A nanobody against a dirigent protein from Oryza

The chemical problem at this site is one of mixed character. On the target, a dirigent protein from Oryza, aromatic side chains and small strand residues lie among loops rich in polar groups. A binder must cover nonpolar surface without stranding groups that would otherwise be satisfied by water. All structures and binding outcomes described here are computed rather than measured.

The target sequence is: MAYYAIAPLMCVLPLIQNELCMHLFLHQAWGGPTKNQYAVVIPPDSPNGFGGTAANDWVITDGLDASRSNTVGRGQGFTINNSLSKFSFYTSFNLVFENGRFNGSTLQITGVLPQSANGEWSITGGTGELALARGIAKFKAVQMSSLSNVYELTLHAYYSPMDSCGNPVATCGESWKVGTTQDGITV

The starting nanobody sequence is: QVQLQQSGGGLVQAGGSLRLSCAASGRTFSSYVMGWFRQAPGKEREFVGGIDLQFDQKTYADSVRGRFTISRDDAKATVYLQMNSLKPEDTAVYYCATPRLPSDIPDPSSYDIWGQGTQVTVSS

Predicted starting complex, target first:
């Protein structure tokens, strides 16, 4: 008989996490000269527009007035009408940082685009310096028109620090290797 | 605050057509949804059709599907209801509306800002 001994991994969680707090403005335009959201599937007559799909390349700035603000990045992704019973949308996009400290890093942001002036999206990941990011992006509509909308965004996330080799510091599971045989039967 | 001004309507014979207009005014929309509703005498207000201006997504009640079409003119901040092949049972006061918060488009209780109403009478 062999039984598998699981050596205690040093998955000790000294949870040293960097914290991201940002206040940004997302500029969405589905018409006019700054249009950055395009309907790419337009069902002519489906329940509540089910299946309607748009591609987005939203501008994200550090101030409400885009002409007086710096572009921080872009929200690049899609939005799909995904409910048969009501107008309801799912959005998924990368916040691609194009300026500042996180230039070249991304956050993965997704969730319900509700039929309300405010809500929350999940930050489900990140890349570059923002690797392993997890958090919330709260949004509030602060300017709406027939052609455009501006959301105030409040980002709050945690992400792993990098080690000296440029790898994210693991909180657990980093050491998958083992001091034991793989299946106890073979060696 | 948004105000909605309706125009169009009137008397038409069965099989005819009318176009209703709903022009938004004020500083900003409260939302990007516009709904059309109608109310016949002694009946509750019923959904006719709606549009999400953000995604150009439209939906219609079964009773008007294929006969009515919603369109928009963004330069005039106006939404239209083109009504073709009209029937006597389409006789009603027609309202455009927009919600303060976008919500269930067919549900009239979701709408806060209403136009003044436009009479449509279809004679046999």
């Amino acid at each position: 008989m062999a039984y598998y001994a699981i050596a205690p991994l040093m998955c000790v969680l000294p949870l040293i996490q960097n914290e991201l707090c940002m206040h940004l403005f997302l500029h969405q335009a589905w018409g006019g000269p700054t249009k950055n959201q395009y309907a790419v599937v337009i069902p002519p007559d489906s329940p509540n527009g089910f299946g309607g799909t748009a591609a987005n390349d939203w501008v994200i700035t550090d101030g409400l007035d885009a002409s007086r603000s710096n572009t921080v990045g872009r929200g690049q992704g899609f939005t799909i009408n995904n409910s048969l019973s009501k107008f309801s949308f799912y959005t998924s996009f990368n916040l691609v940082f194009e300026n500042g400290r996180f230039n070249g890093s991304t956050l993965q942001i997704t969730g319900v685009l509700p039929q309300s002036a405010n809500g929350e999206w999940s930050i489900t990941g990140g890349t570059g310096e923002l690797a392993l990011a997890r958090g919330i992006a709260k949004f509030k509509a602060v300017q709406m028109s027939s052609l455009s909308n501006v959301y105030e965004l409040t980002l709050h996330a945690y992400y792993s620090p990098m080690d000296s080799c440029g790898n994210p510091v693991a909180t657990c599971g980093e050491s998958w290797k083992v001091g034991t045989t793989q299946d106890g039967i073979t060696v | 605050q948004v105000q909605l001004q309706q125009s169009g309507g009137g008397l038409v014979q069965a099989g005819g057509s009318l176009r209703l207009s709903c022009a938004a005014s004020g500083r900003t929309f409260s939302s990007y949804v516009m709904g059309w509703f109608r109310q016949a005498p002694g009946k509750e207000r019923e959904f006719v059709g709606g549009i999400d201006l953000q995604f150009d997504q439209k939906t219609y009640a079964d009773s008007v599907r294929g006969r009515f079409t919603i369109s928009r003119d963004d330069a005039k901040a106006t939404v239209y209801l083109q009504m073709n092949s009209l029937k006597p049972e389409d006789t009603a006061v027609y309202y455009c509306a927009t919600p303060r918060l976008p919500s269930d488009i067919p549900d009239p209780s979701s709408y806060d800002i209403w136009g003044q109403g436009t009479q449509v009478t279809v004679s046999s």

Numbering is sequential along each chain, without an antibody scheme. Every change is made in the binder, and each mutant is built on, and compared with, the best design so far.

The first mutant, S31N+F55S, is expected to weaken the complex greatly. Binder F55, in CDR2, originally rests against target A54, T79 and F89, whereas S31, in CDR1, only grazes target M144. The mutant cannot be placed reliably on the target. Replacing a ring with a small polar group plausibly gives up nonpolar contact, though the two changes cannot be separated.

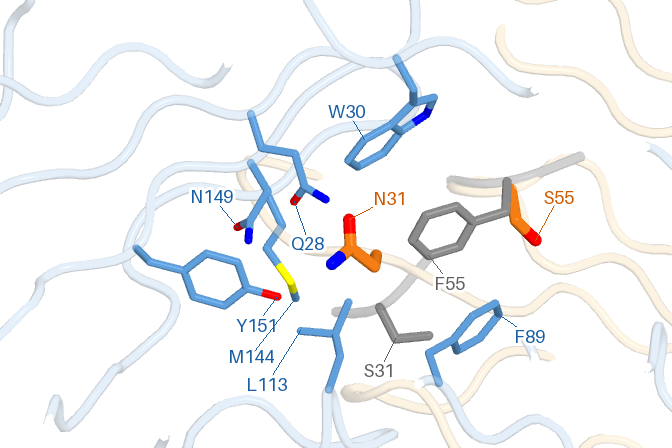
F55S+S31N is laid onto the earlier pose near target W30, F89 and M144, with old side chains gray, new ones orange and target residues blue. Only one of the repeated predictions is pictured each time, with dashes for its possible hydrogen bonds; the text follows the consensus of the predictions, so the two can differ.

Relative to the starting design, Q57R+D104F sharply lowers predicted affinity. Binder Q57, in CDR2, lies against target P43 and G49, and D104, in CDR3, sits at the margin of target S85 and K86. No dependable binding mode emerges for the mutant. Both replacements are larger and alter the charge, so either could be responsible.

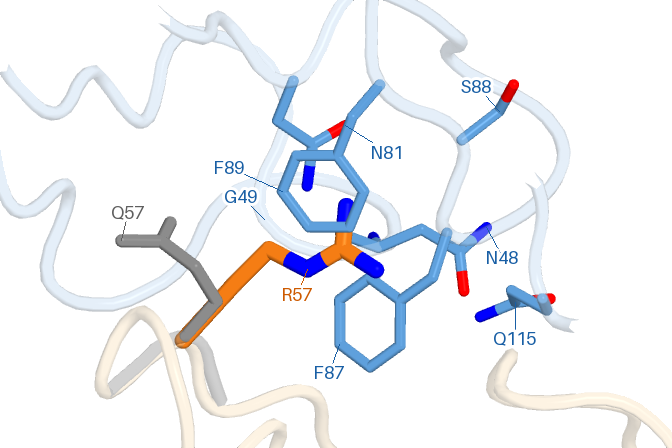
Q57R is laid onto the earlier pose near target N48, G49, F87 and F89.

The effect of F55E+K58M is a large reduction in predicted binding. Binder K58, also in CDR2, has only slight contact with target S46, and the mutant's placement is uncertain. A carboxylate where the F55 ring meets target F89 would probably be costly to strip of water, although K58M may contribute.

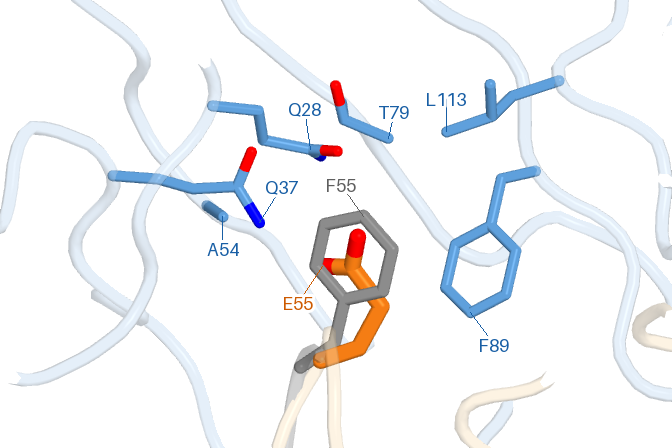
F55E is laid onto the earlier pose near target A54, T79 and F89.

S31A+F55L pushes predicted binding downward, again with no settled position on the target. The loss is smaller than in the preceding mutants at binder position 55. Leucine may preserve some of the nonpolar contact with target A54, T79 and F89 while lacking the flat face of a ring, but the accompanying changes differ, which makes the comparison tentative.

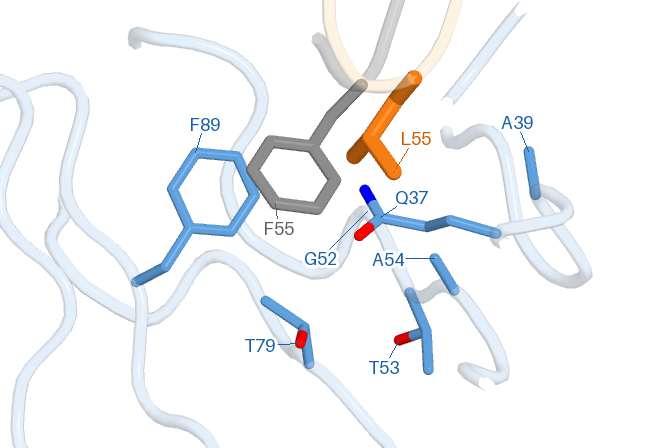
F55L is shown with target A54, T79 and F89.

The binder carrying P102Y+I105V underperforms the starting design in predicted binding. In CDR3, P102 brushes target Q115 and S116, and I105 leans on target F87. The mutant's contacts cannot be assigned with confidence. Removing proline could loosen the loop, and valine has less reach than isoleucine, but neither effect is tested alone.

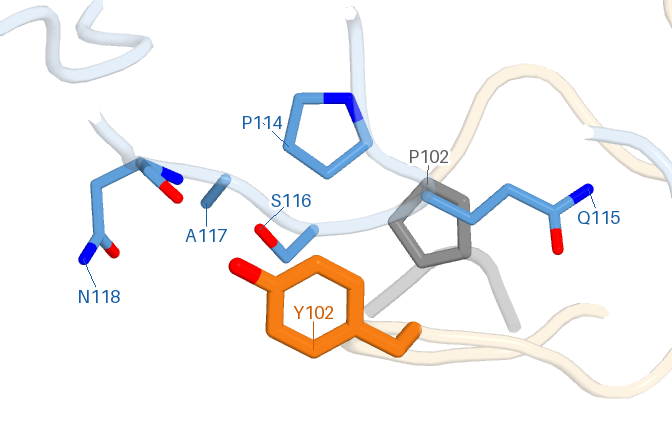
P102Y is laid onto the earlier pose near target Q115, S116 and A117.

L101F is expected to strengthen the complex. The leucine in CDR3 contacts target S116, and the phenylalanine extends this contact to A117. Elsewhere, binder Y32 meets target F87 and binder Q54 gains hydrogen bonds to target Q28 and Q37, while binder T28 leaves target M144. The broader ring seems to cover more of the target loop and adjust the seating of the whole nanobody. This mutant becomes the best design so far.

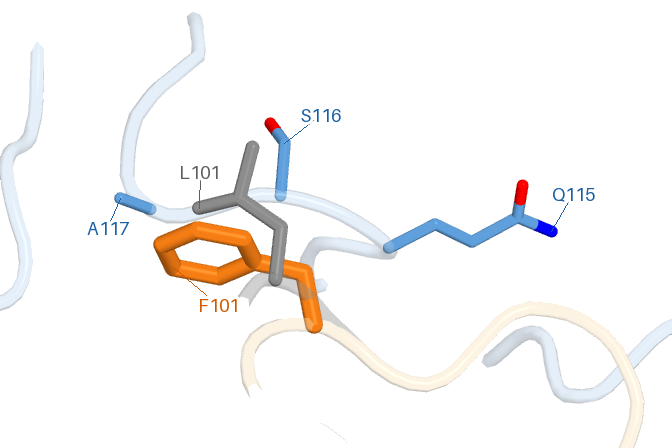
L101F is shown with target Q115, S116 and A117.

With the L101F design as the baseline, D56F lowers predicted affinity severely. Binder D56, in CDR2, hardly reaches target I42, and the mutant has no reliable placement. So slight a contact does not explain the loss; the aspartate may instead help to shape the loop beside F55.

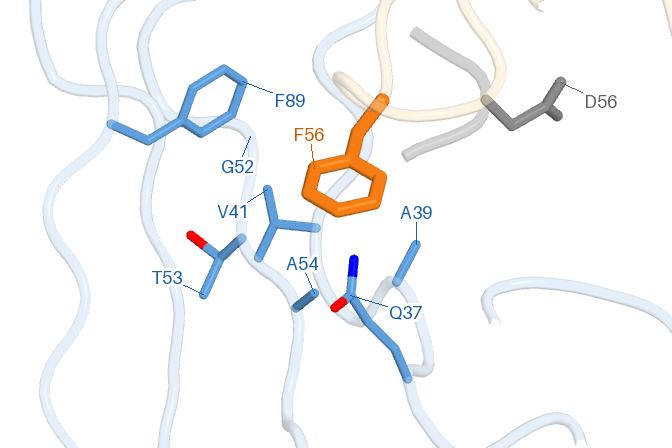
D56F is shown with target A39, V41, A54 and F89.

F55W brings a large reduction in predicted binding. Binder F55 now fits against target G52, T53, A54 and F89, whereas the tryptophan mutant finds no well-defined position. Because this change stands alone, it indicates that aromatic character is not sufficient. The larger indole probably exceeds the space available.

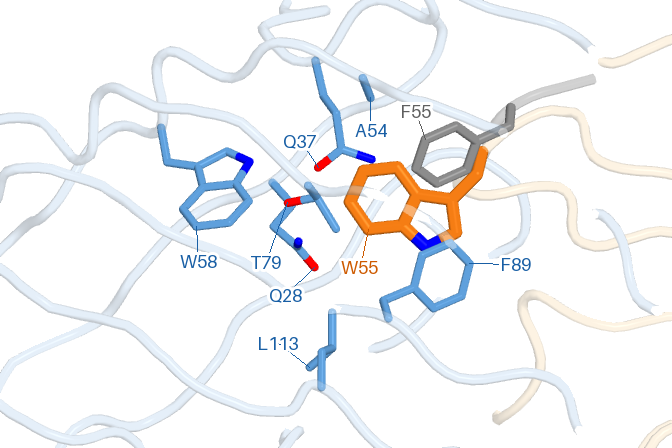
F55W is shown with target Q37, A54, T79 and F89.

D52N+F55K drives predicted binding far downward. Binder D52, in CDR2, lies against target F87, and neither this contact nor those of F55 can be traced reliably in the mutant. A positive charge appears no more suitable at position 55 than a negative one, though neutralizing D52 may also matter.

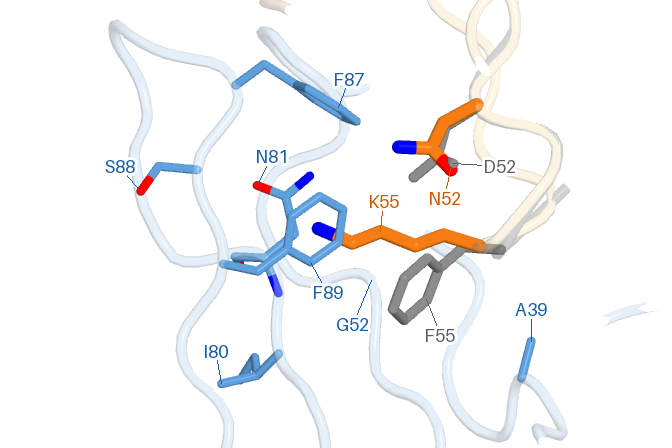
F55K+D52N is laid onto the earlier pose near target G52, F87 and F89.

The Q54A mutant falls short of the best design so far in predicted binding. Alanine at this CDR2 position keeps the contact with target W30 but cannot form the glutamine's hydrogen bonds to target Q28 and Q37. In this background, those bonds appear to be worth more than any benefit of a smaller side chain.

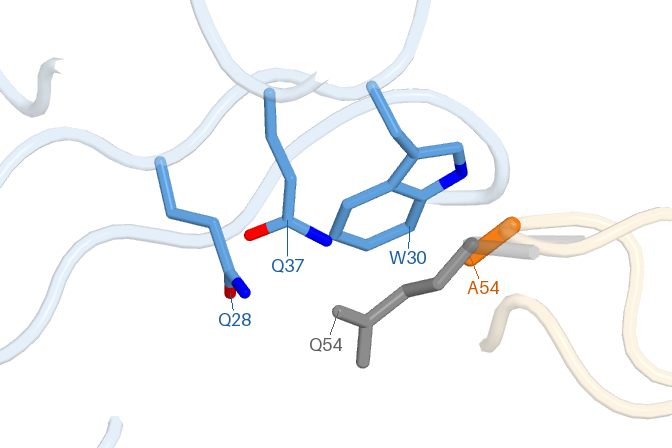
Q54A is shown with target Q28, W30 and Q37.

L53E is expected to weaken the complex greatly. Binder L53, in CDR2, rests on target S146, and with glutamate the binding mode becomes uncertain. The new charge may be poorly solvated there, or the leucine may be needed to support the binder's own loops.

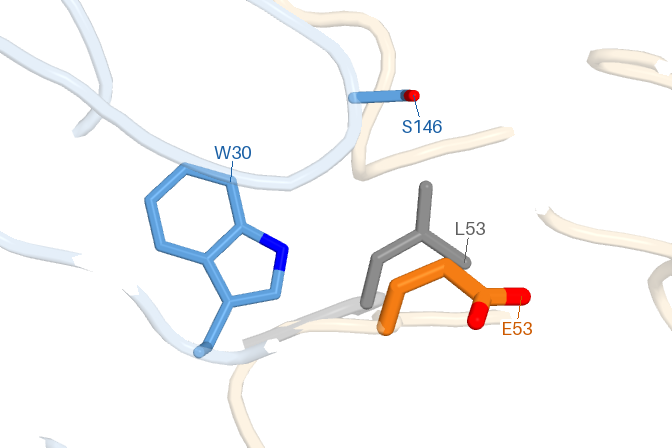
L53E is shown with target W30 and S146.

Against the L101F design, Y32F+Q57V raises predicted affinity. Binder position 32, in CDR1, keeps its contacts with target W30 and F87 without the hydroxyl. Valine at 57 gives up a hydrogen bond to the backbone of target P43 but nestles against I42, P43 and G49, and binder K58 gains a backbone-to-backbone hydrogen bond with target S46. A compact nonpolar group plausibly suits this stretch of the target, although the credit belongs to the pair. Both changes are carried forward.

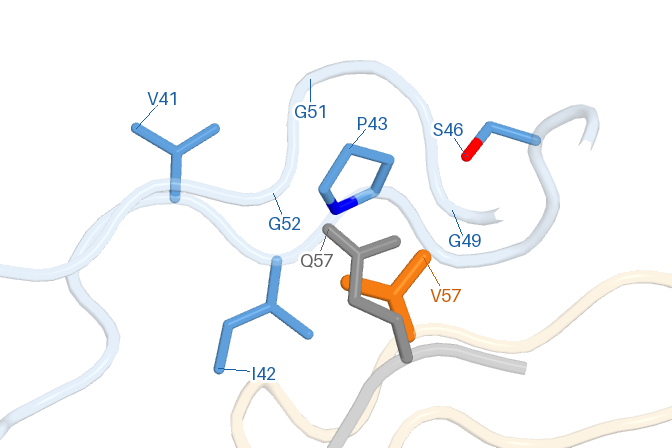
Q57V is shown with target I42, P43, S46 and G49.

The result of D52Y+P106Q is a steep reduction in predicted binding. The tyrosine retains target F87, reaches G49 and N48, and hydrogen bonds to the N48 backbone, while CDR3 position 106 loses its faint contact with N48. Binder D56 gains target I42, but binder F32, L53 and V57 part from target W30, S146 and P43, respectively. The local gains seem to come at the cost of the wider fit, whether through the tyrosine's bulk or the missing proline.

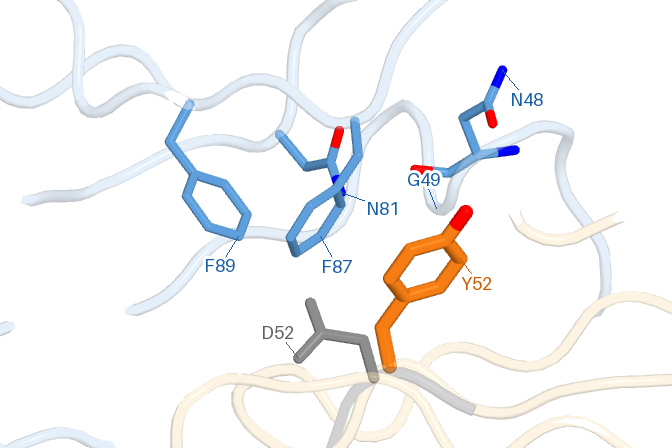
D52Y is shown with target N48, G49 and F87.

S31Q+D52R pushes predicted binding strongly downward. Binder S31 skims target M144, S145 and S146, and D52 adjoins target F87; with the longer side chains, no trustworthy arrangement is found. Every replacement of D52 has fared badly, including the similarly sized asparagine, so its charge may matter, but each came with a second change.

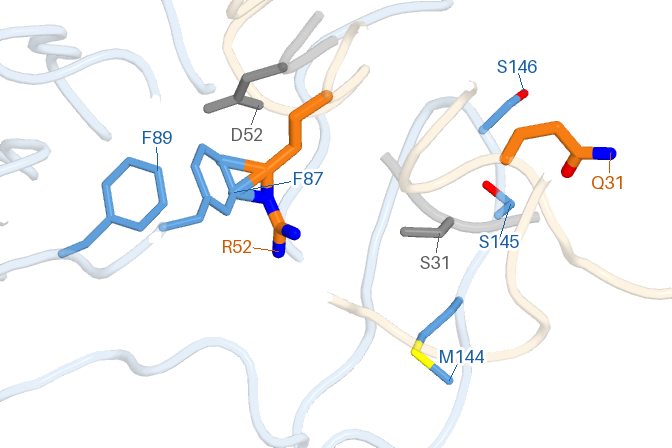
D52R+S31Q is shown with target F87, F89, M144 and S146.

The binder carrying S103P falls far behind the best design so far in predicted binding. Proline at this CDR3 position keeps the backbone-to-backbone hydrogen bond with target F87 and adds nonpolar contact with that residue. However, binder F32 loses target F87, L53 loses target S146, and F101 loses target M144. The rigid ring probably shifts the loop enough to disturb contacts well beyond its own.

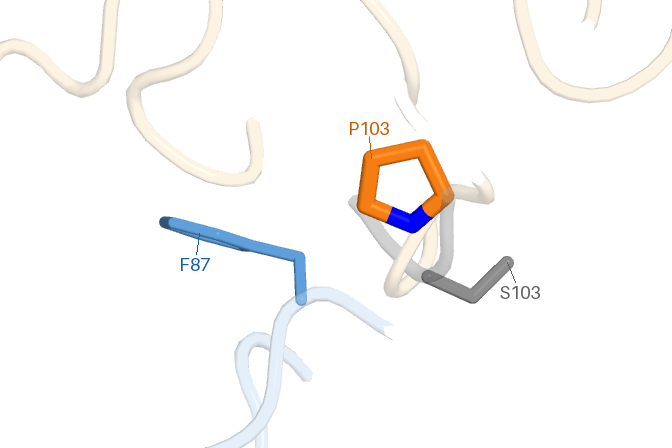
S103P is shown with target F87.

Q54E+K58H is expected to weaken the complex markedly. Binder Q54 hydrogen bonds to target Q28 and Q37, and the K58 backbone pairs with that of target S46, but the mutant cannot be positioned with any certainty. Glutamate removes the amide's hydrogen-bond donor and puts a charge beside target W30, a possible cause that cannot be separated from K58H.

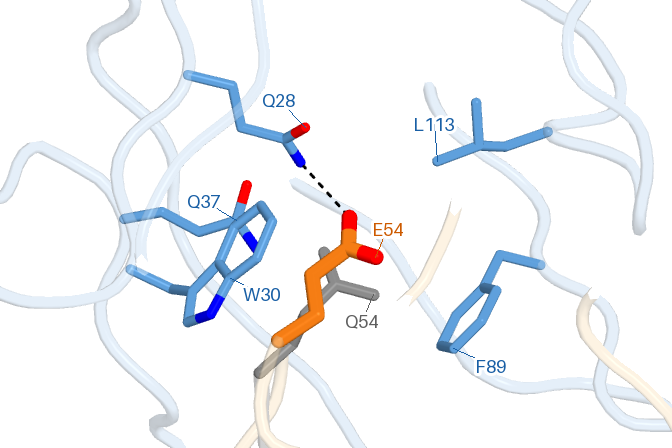
Q54E is shown with target Q28, W30 and Q37.

Measured against the prediction for the best design so far, F32P+Q54A raises expected affinity. Proline keeps target W30 and exchanges F87 for M144, while alanine again touches W30 without the hydrogen bonds to target Q28 and Q37. The binder's F29 backbone now forms hydrogen bonds with target S146, and binder T28 meets target L147, although binder L53 and D74 lose S146 and L147, respectively. Since Q54A alone was unfavorable in an earlier background, proline may reshape CDR1 enough to compensate, or the smaller residues may work together. F32P is not tested alone, and both changes are kept.

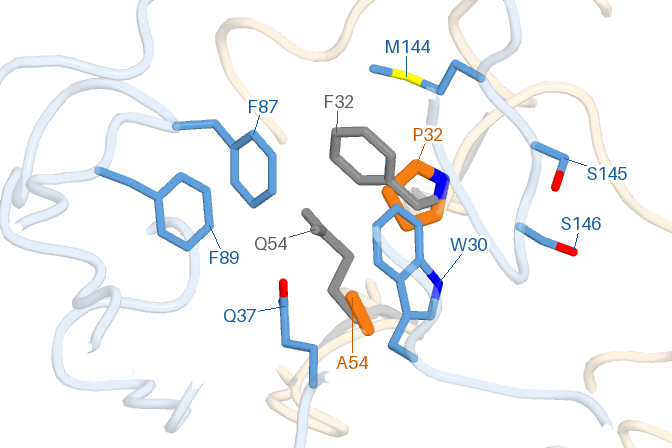
F32P+Q54A is shown with target W30, F87, M144 and S146.

S30G+V57D causes a large reduction in predicted binding. Aspartate stays against target P43 and G49 but loses I42. In CDR1, glycine at 30 no longer grazes target S146, and binder T28 loses target L147. A charge probably suits the nonpolar patch less well than valine does, and glycine may also loosen CDR1.

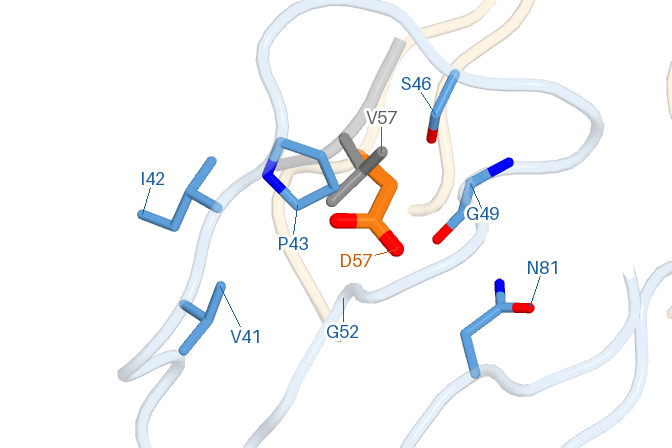
V57D is shown with target I42, P43 and G49.

The best design overall is therefore the one reached with F32P+Q54A, which differs from the start by Y32P+Q54A+Q57V+L101F. It is predicted to bind far better than the starting nanobody, and its interface is modelled with confidence.

The final sequence is: QVQLQQSGGGLVQAGGSLRLSCAASGRTFSSPVMGWFRQAPGKEREFVGGIDLAFDVKTYADSVRGRFTISRDDAKATVYLQMNSLKPEDTAVYYCATPRFPSDIPDPSSYDIWGQGTQVTVSS

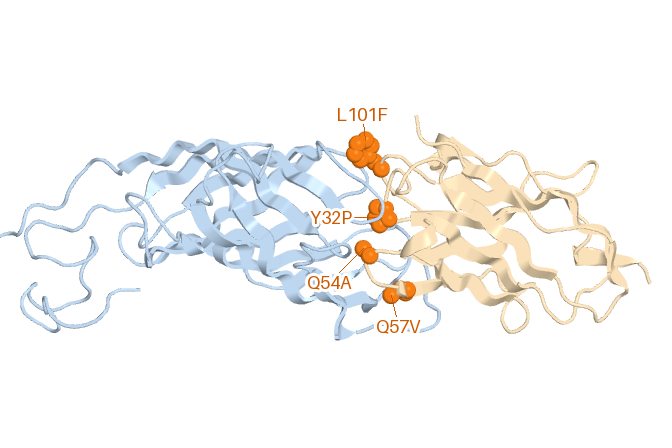
The final complex is shown with the target pale blue, the binder pale orange and the side chains that differ from the start as orange spheres.

For this target, the predictions favor nonpolar side chains of closely matched size. Phenylalanine at binder position 55 covers target G52, T53, A54, T79 and F89, and no smaller, larger or charged replacement does as well. Phenylalanine also suits position 101, against target A117 and M144. Valine at 57 fits target I42, P43 and G49, and proline at 32 with alanine at 54 fits around target W30. Without that proline, the predictions favor glutamine at 54.

Around this core, binder V33, D52, P102 and I105 gather on target F87. Backbone hydrogen bonds join binder F29, K58 and S103 to target S146, S46 and F87, respectively, and framework R65 keeps an untested salt bridge with target D45. The predictions favor retaining D52, L53, D56 and S103, and avoiding new charges at 53, 54, 55 and 57, though much of this evidence comes from paired changes. They also disfavor bulk at 55 or 56, and any added local contact that costs the fit of the neighboring loops.